# Shaping a minibinder against an SprT-like protein

Our target is an SprT-like domain-containing protein from Pseudomonadota. The sequence we use may be a single domain of it.

Target sequence: MAKARKKLDRLRQLHAWMQSRYATPHPTTLRFVRQCADAHGYVEMYRRKLRITLVQTAPSYHLVMILIHEYAHCMAWGHHKVPKPDHGAEWSLAMGEIYRELYEGDGWRQSCEVKW

We begin with a helical minibinder of 63 residues.

Starting design: SVQEFFEERVSDDMNLEEYQALLAKLQRMLAETTDPEEQRQLKFNIFVVKWEIANLEKEQAAQ

Computed backbone of the complex, before any changes:
């Protein structure tokens, strides 16, 4: 479906914009799956990259929120005492940085350009 | 709740006019609330709707 493809492409463009704006200690990648029993998204270290997984059947607004949430984990990665990041101070600062720019700025509009 | 209001109204099938109406409603709600947590939730929801509007407008301009 063209509408479903546009949804995923918009999320890929938003991820790319975040990559261009917010440094992470490891490269990030984005993938989509059709379903997952326990969550609509998560991030994991895979072969020295941070792989963000989103469940493509979730509503677009929810996937945007999850993508930003998981990207904040990527920004804070390597500062946690456990294998899986928690919602500690480093994550909160990363979320605040992204959130402030998204609400108060307009650089994110570059993520809405037509792709080639 | 603020989040329940948003989730009941937002849909992947919304057109530009519908998103614009939702945006106006969310902006009024933000102007009326004094609760910091509600403000944060509304600001994020407003961003999401603005992002959807921008995507739809770029698609129209590219036709």
């Amino acid at each position: 479906m063209a509408k479903a493809r546009k949804k995923l492409d918009r999320l890929r463009q938003l991820h790319a914009w975040m990559q261009s704006r917010y440094a992470t200690p490891h490269p990030t990648t984005l993938r989509f799956v059709r379903q997952c029993a326990d969550a609509h998204g998560y991030v994991e270290m895979y072969r020295r990259k941070l792989r963000i997984t989103l469940v493509q059947t979730a509503p677009s607004y929810h996937l945007v929120m999850i993508l930003i949430h998981e990207y904040a984990h990527c920004m804070a990665w390597g500062h946690h005492k456990v294998p899986k990041p928690d919602h500690g101070a480093e994550w909160s600062l990363a979320m605040g940085e992204i959130y402030r720019e998204l609400y108060e700025g307009d650089g994110w509009r570059q993520s809405c350009e037509v792709k080639w | 709740s603020v989040q329940e209001f948003f989730e009941e109204r937002v849909s992947d099938d919304m057109n530009l006019e519908e998103y614009q109406a939702l945006l106006a409603k969310l902006q009024r709600m933000l102007a009326e609330t004094t609760d910091p947590e509600e403000q944060r939730q509304l600001k994020f929801n407003i961003f999401v709707v603005k992002w959807e509007i921008a995507n739809l407008e770029k698609e129209q301009a590219a036709q």

The site is mostly helical. It includes the target's basic Lys3, Lys6, Lys7 and Arg10, and a largely hydrophobic surface formed by Tyr61, Val64, Leu102, Trp108 and their neighbors. The binder meets it with helix 1, the following loop and helix 3.

Every structure and every effect on binding here is computed, not measured. Each trial mutates the best design so far, the incumbent, and is judged against it. Mutated positions always belong to the binder.

## Trial 1: Asp12Glu, Lys58Arg, Ala62Gly

Asp12, in the loop, pairs with target Lys7 and lies against Pro59 and Ser60. In helix 3, Lys58 touches target Cys112 and pairs with Glu113, while Ala62 grazes Val114.

Computed binding goes down. Glu12 keeps the salt bridge but no longer packs against target Ser60, Arg58 only brushes Cys112, and Gly62 has no lasting contact. The longer acid may fit the loop less snugly, but we cannot separate the three effects.

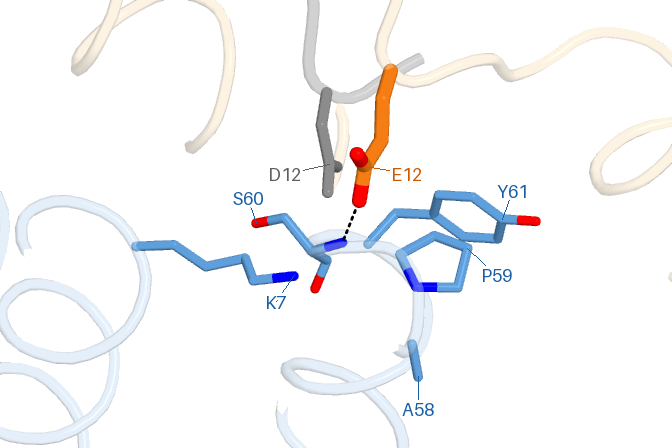
Asp12Glu near target Lys7 and Ser60, with the old side chain gray, the new one orange and target residues blue. In every panel, a dashed line is a polar contact in that particular model; some don't hold up in repeat predictions, and the text doesn't count them.

## Trial 2: Lys58Arg

Now Lys58, the partner of target Cys112 and Glu113, changes alone.

This design comes out ahead in the prediction and becomes the incumbent. Arg58 hydrogen-bonds to target Gln13 and the Cys112 backbone, and packs along Cys112 to Val114. Its broad guanidinium group apparently gains enough to offset the lost salt bridge and the like charge of nearby target Arg10.

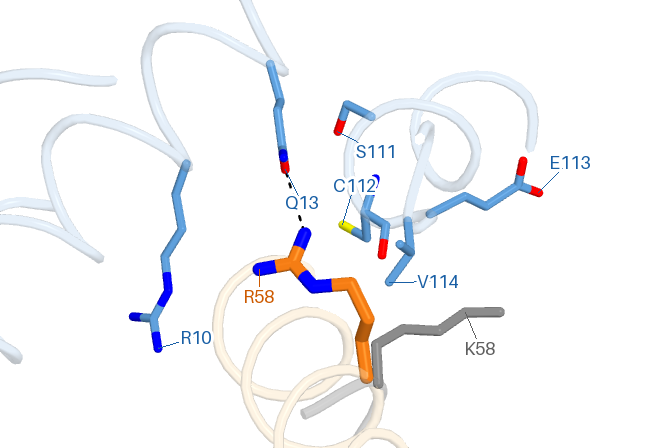
Lys58Arg with target Arg10, Gln13 and Cys112 to Val114.

## Trial 3: Lys50Arg

Lys50, in helix 3, rests on target Trp108.

Computed binding holds about level, so we keep the incumbent. Arg50 retains that contact and pairs with target Asp106, but it also approaches Arg109. Attraction and repulsion may cancel.

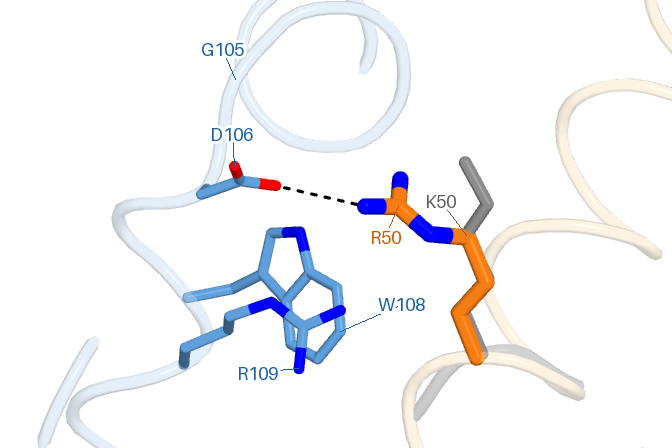
Lys50Arg with target Asp106, Trp108 and Arg109.

## Trial 4: Glu59Pro

Glu59, late in helix 3, lies against target Lys6 and forms a salt bridge with Arg10.

The variant comes out far behind in the prediction. Pro59 merely skims target Val114 and Lys115, and the binder's Arg58 loses hold of Cys112. Proline removes the charge and probably distorts the helix too.

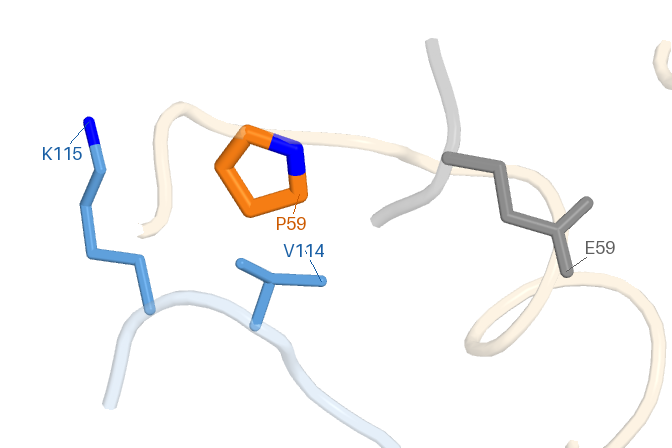
Glu59Pro near target Val114 and Lys115, with the old binder laid onto the new pose.

## Trial 5: Phe6Leu, Glu7Asp, Ala54Pro

Phe6 and Glu7, in helix 1, both lean on target Tyr61, and Glu7 hydrogen-bonds to it. Ala54, in helix 3, touches target Cys112.

Computed binding goes down sharply, and the binder cannot be placed reliably. Shorter side chains at the tyrosine and a proline within a helix are both plausible causes.

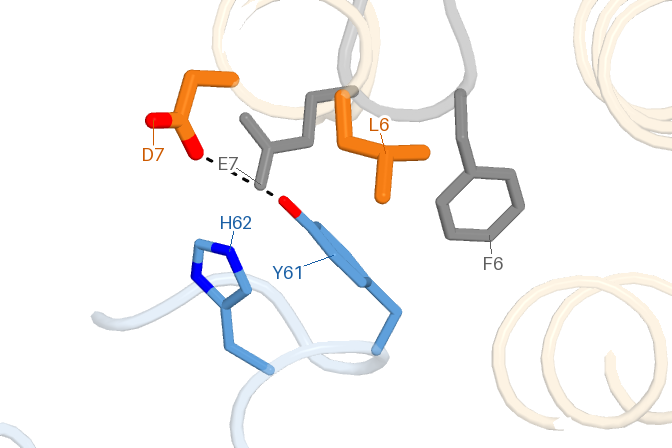
Glu7Asp and Phe6Leu beside target Tyr61 and His62.

## Trial 6: Glu52Gly, Asn55Phe, Glu59Ser

All three helix 3 residues meet target Arg10, the glutamates through salt bridges and Asn55 through packing.

The prediction puts this design far behind, with no trustworthy arrangement of the complex. Removing both acids from a basic patch may be too much, and glycine could also loosen the helix.

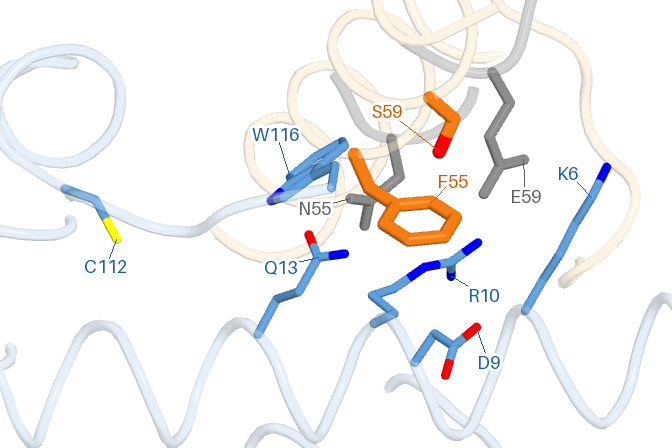
Asn55Phe and Glu59Ser near target Lys6, Arg10 and Gln13.

## Trial 7: Phe44Ile, Ala54Leu, Arg58Glu

Phe44, in helix 3, covers target Val64, Met65 and Tyr99. Ala54 touches target Cys112, and Arg58 bonds to that residue's backbone and to Gln13.

Down goes computed binding. The binder shifts: Ile44 keeps only target Tyr99, Leu54 and Glu58 land on Arg10, and helix 1 loses packing against Tyr61. The changed shapes probably no longer suit the original seat.

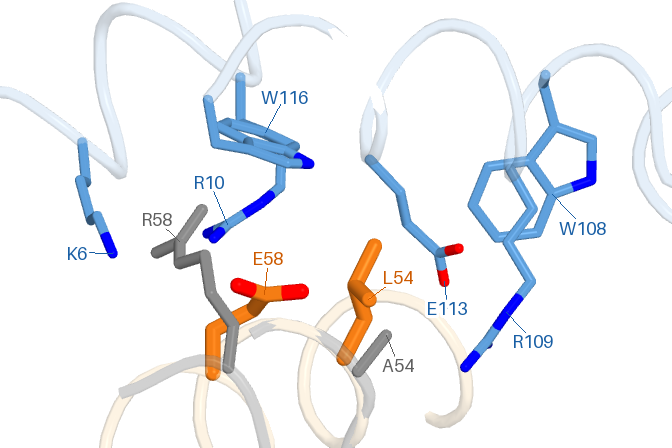
Arg58Glu and Ala54Leu near target Arg10 and Trp108, with the old binder laid onto the new pose.

## Trial 8: Phe5Glu, Val48Phe, Lys50Arg

Phe5, in helix 1, has no stable contact with the target. In helix 3, Val48 touches target Tyr61 and Lys50 touches Trp108.

Computed binding goes up, and all three mutations enter the incumbent. Phe48 spreads across target Ser60, Tyr61 and Val64, while the binder's Gln3, Gln41 and Phe44 gain contacts with that tyrosine. Glu5 stays off the interface, and Arg50, again paired with target Asp106, changed little on its own. The larger ring at 48 is therefore the likeliest contributor, though it is not tested alone.

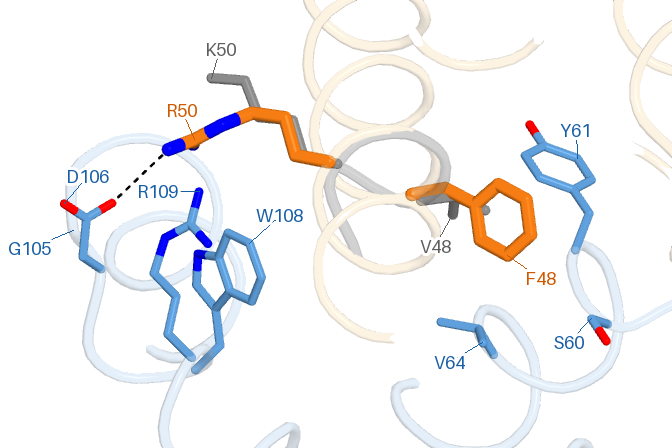
Lys50Arg and Val48Phe with target Ser60, Tyr61, Val64, Asp106 and Trp108.

## Trial 9: Phe6Gly

Phe6 sets its ring against target Tyr61.

With this single mutation, the design falls far behind in the prediction, and its position on the target becomes uncertain. Glycine offers nothing to pack with and may destabilize helix 1.

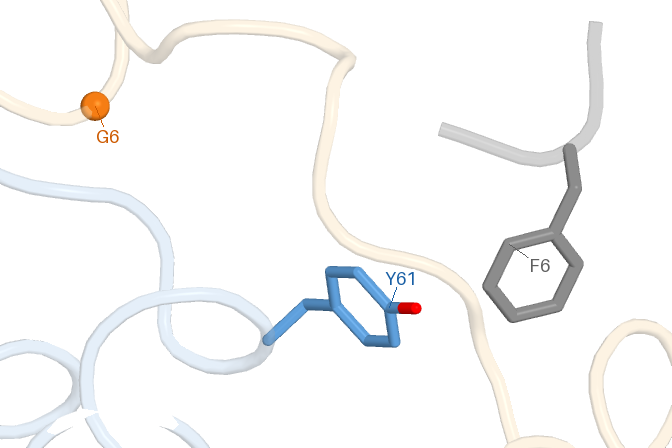
Phe6Gly at target Tyr61, with the variant laid onto the earlier design's pose.

## Trial 10: Phe48Leu, Glu52Ala, Arg58Pro

Phe48 spans target Ser60, Tyr61 and Val64. Glu52 pairs with target Arg10, and Arg58 holds Gln13 and Cys112.

We see a steep drop in computed binding. Leu48 gives up target Ser60, Ala52 and Pro58 make no persistent contacts, and several neighbors release Tyr61. Both ends of the interface seem to suffer.

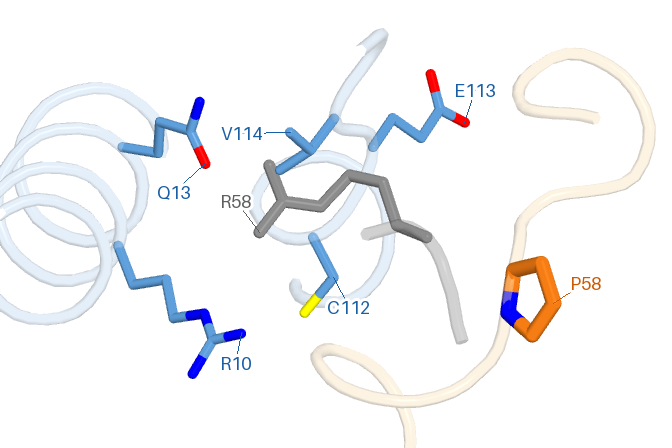
Arg58Pro near target Gln13 and Cys112 to Val114.

## Trial 11: Phe48Val, Arg50Lys, Arg58Lys

These mutations restore the starting residues where Phe48 meets target Tyr61, Arg50 meets Asp106 and Trp108, and Arg58 meets Gln13 and Cys112.

The result is far behind in the prediction. Val48 reaches only target Tyr61, Lys50 loses Asp106, and Lys58 trades the hydrogen bonds for a salt bridge to Glu113. The binder still has Glu5, so that mutation evidently cannot sustain the gains by itself.

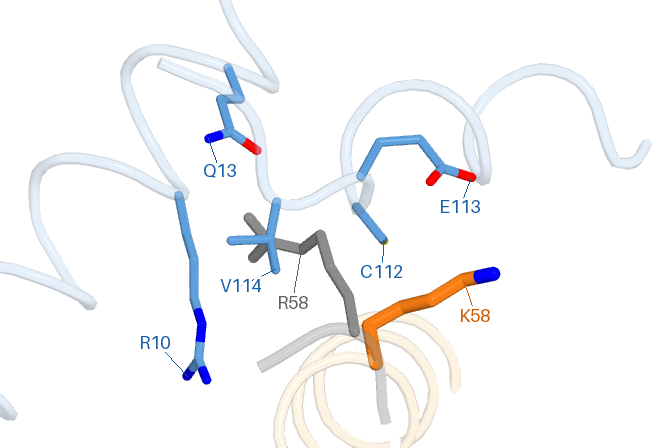
Arg58Lys with target Gln13, Cys112 and Glu113.

## Trial 12: Asn45Val

Asn45, in helix 3, both packs against target Tyr61 and hydrogen-bonds to it.

Computed binding goes down. Val45 makes no regular contact, and the binder's Gln41 also loses its bond to the tyrosine. This position appears to want a polar partner for the target.

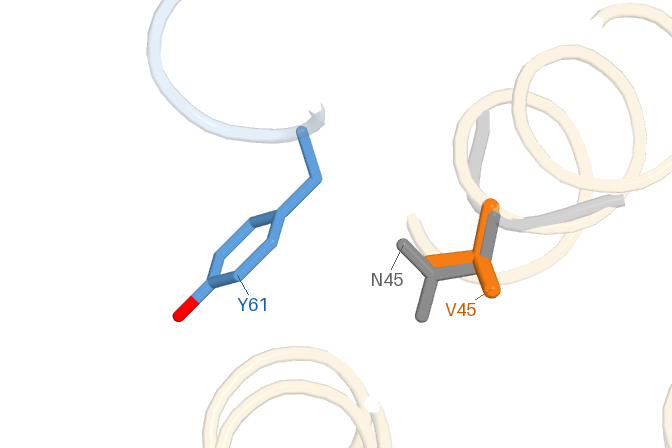
Asn45Val beside target Tyr61.

## Trial 13: Trp51Ile

Trp51, in the middle of helix 3, touches target Arg10, Leu14, Val64 and Trp108, and hydrogen-bonds to Ser111.

The swap leaves the design far behind in the prediction. Ile51 reaches only target Cys112, and the binder's distant Asp12 loses its bonds to Lys7 and Ser60. The large indole probably seats the whole binder, which a smaller greasy side chain cannot do.

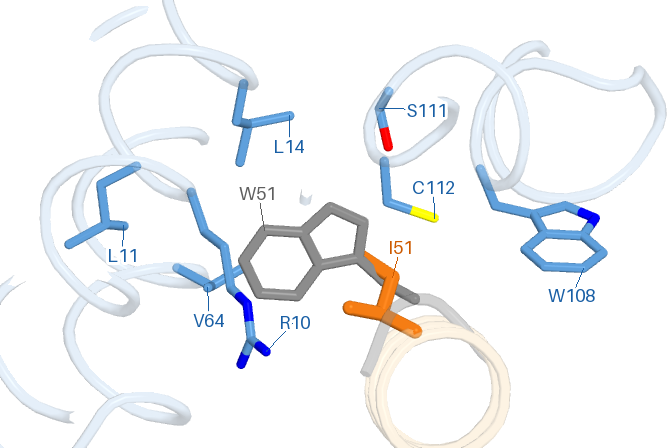
Trp51Ile among target Arg10, Leu14, Val64, Trp108 and Ser111.

## Trial 14: Phe47Val, Ala54Pro, Glu59Lys

Along helix 3, Phe47 lies on target Leu102 and Trp108, Ala54 on Cys112, and Glu59 against Lys6 and Arg10.

Computed binding goes down a long way. Val47 exchanges target Trp108 for Tyr103, Pro54 touches Trp108 and Cys112, and Lys59 hardly meets Lys6. Lost aromatic packing, helix strain and a positive charge facing a basic patch could each contribute.

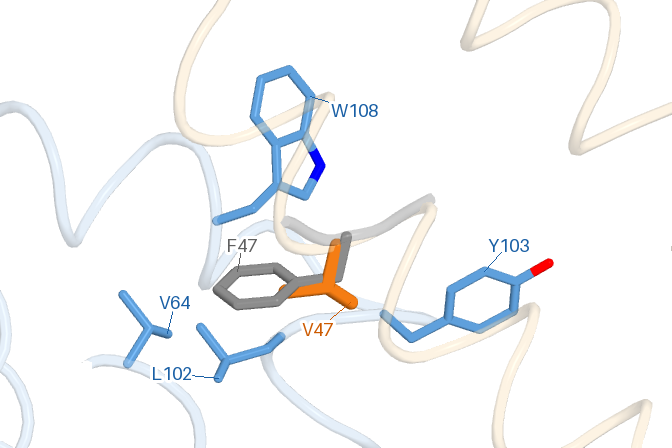
Phe47Val with target Leu102, Tyr103 and Trp108.

## Trial 15: Phe6Gln, Val10Thr, Glu59Asp

Phe6 packs against target Tyr61, which the loop's Val10 just grazes. Glu59 pairs with target Arg10.

This combination comes out behind in the prediction. Asp59 bridges both target Lys6 and Arg10, but Gln6 and Thr10 lose the tyrosine, and the binder's Gln3 and Glu7 lose contacts with it too. Those losses likely outweigh the extra charge pair.

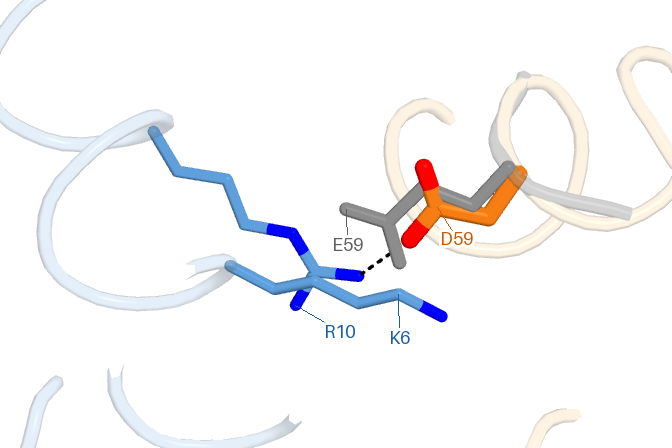
Glu59Asp facing target Lys6 and Arg10.

## Trial 16: Glu7Asp, Phe48Arg, Glu52Tyr

Glu7 touches target Tyr61 and hydrogen-bonds to His62. Phe48 covers target Ser60, Tyr61 and Val64, and Glu52 pairs with Arg10.

Computed binding goes down heavily. All three new residues hydrogen-bond to target Tyr61, yet the binder's Gln3, Gln41 and Phe44 let go of it. Arg48 also leaves target Val64, and its charge may suit this hydrophobic spot poorly.

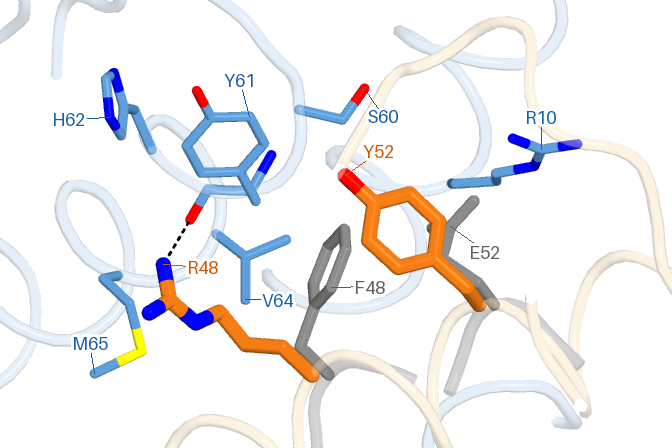
Phe48Arg and Glu52Tyr near target Ser60, Tyr61 and Val64.

## Trial 17: Glu7Leu, Tyr19Gln, Glu52Met

Again we start from Glu7 at target Tyr61 and His62, and Glu52 at Arg10. Tyr19, in helix 2, has no consistent target contact.

The design comes out ahead in the prediction, and we carry all three mutations forward. Leu7 packs against target Tyr61, Gln19 stays clear, and Met52 only grazes Arg10, while the binder's Asp12 settles against Pro59 and Ser60. Leucine may be a better neighbor for the ring, but the contacts do not clearly explain the gain. The salt bridge from position 52, at least, is dispensable here.

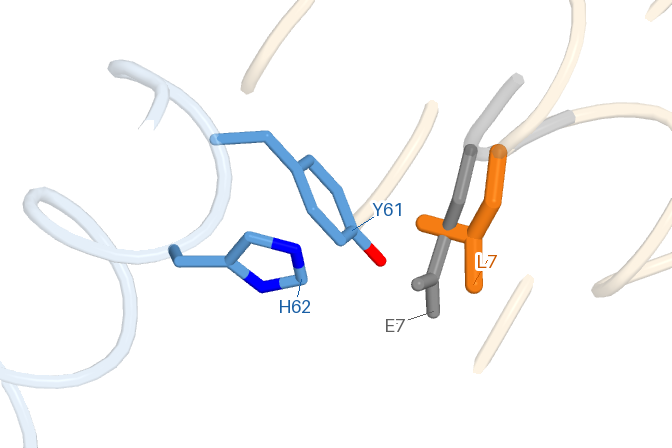
Glu7Leu beside target Tyr61 and His62.

## Trial 18: Asn45Ile, Asn55Phe, Arg58Lys

Asn45 hydrogen-bonds to target Tyr61, Asn55 rests on Arg10, and Arg58 bonds to Gln13 and the Cys112 backbone.

Computed binding goes down. Phe55 adds packing with target Gln13, Cys112 and Trp116, but Ile45 touches Tyr61 without a hydrogen bond, and Lys58 loses Gln13 while bonding to the backbone nearby. As in the earlier single mutations, Asn45 and Arg58 seem the better fit, which could mask any benefit from Phe55.

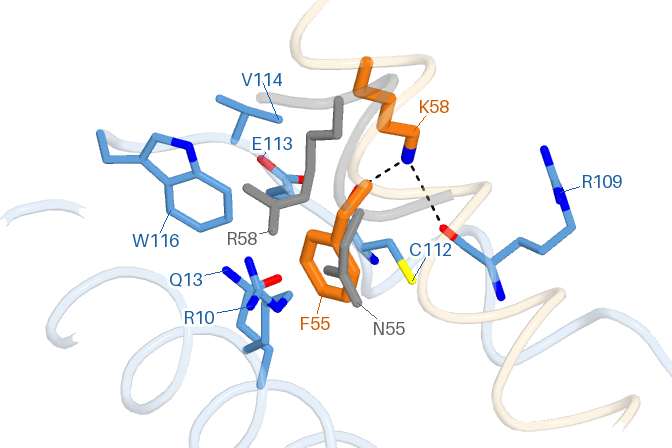
Asn55Phe and Arg58Lys near target Arg10, Gln13, Cys112 and Trp116.

## The resulting design

The best design overall comes from trial 17 and carries Phe5Glu, Glu7Leu, Tyr19Gln, Val48Phe, Lys50Arg, Glu52Met and Lys58Arg. It comes out far ahead of the start in the prediction, with a confidently modelled interface.

Final sequence: SVQEEFLERVSDDMNLEEQQALLAKLQRMLAETTDPEEQRQLKFNIFFVRWMIANLEREQAAQ

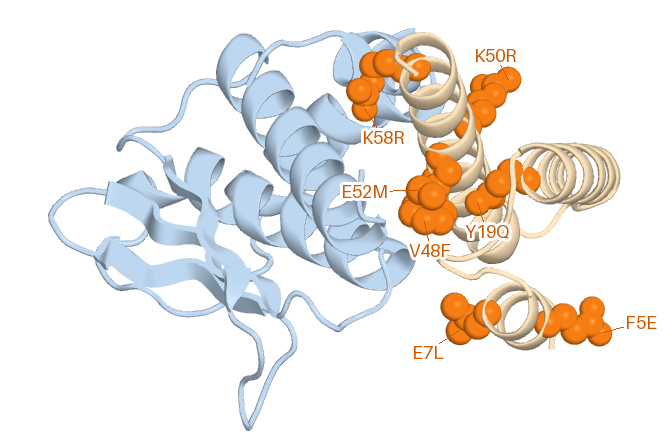
The whole final complex, with the target pale blue, the binder pale orange and side chains that differ from the start as orange spheres.

## What this target wants

The predictions favor an aromatic face on the binder's helix 3. Trp51 sits against target Arg10, Leu14 and Val64, with Phe44, Phe47 and Phe48 covering the adjoining hydrophobic surface. They also favor surrounding target Tyr61, with Phe6, Leu7 and Phe48 for packing and Gln3, Gln41 and Asn45 for hydrogen bonds. Single mutations give the clearest support to Phe6, Asn45 and Trp51.

At the edges, the favored design sets acids at binder positions 12, 13 and 59 against the target's basic patch, and an arginine at 58 to reach target Gln13 and the Cys112 backbone. Position 50 accepts lysine or arginine.

The predictions argue against shrinking the interface aromatics, placing proline in helix 3, or replacing Asn45 with a hydrophobic residue. An added salt bridge, on its own, is no assurance of better computed binding.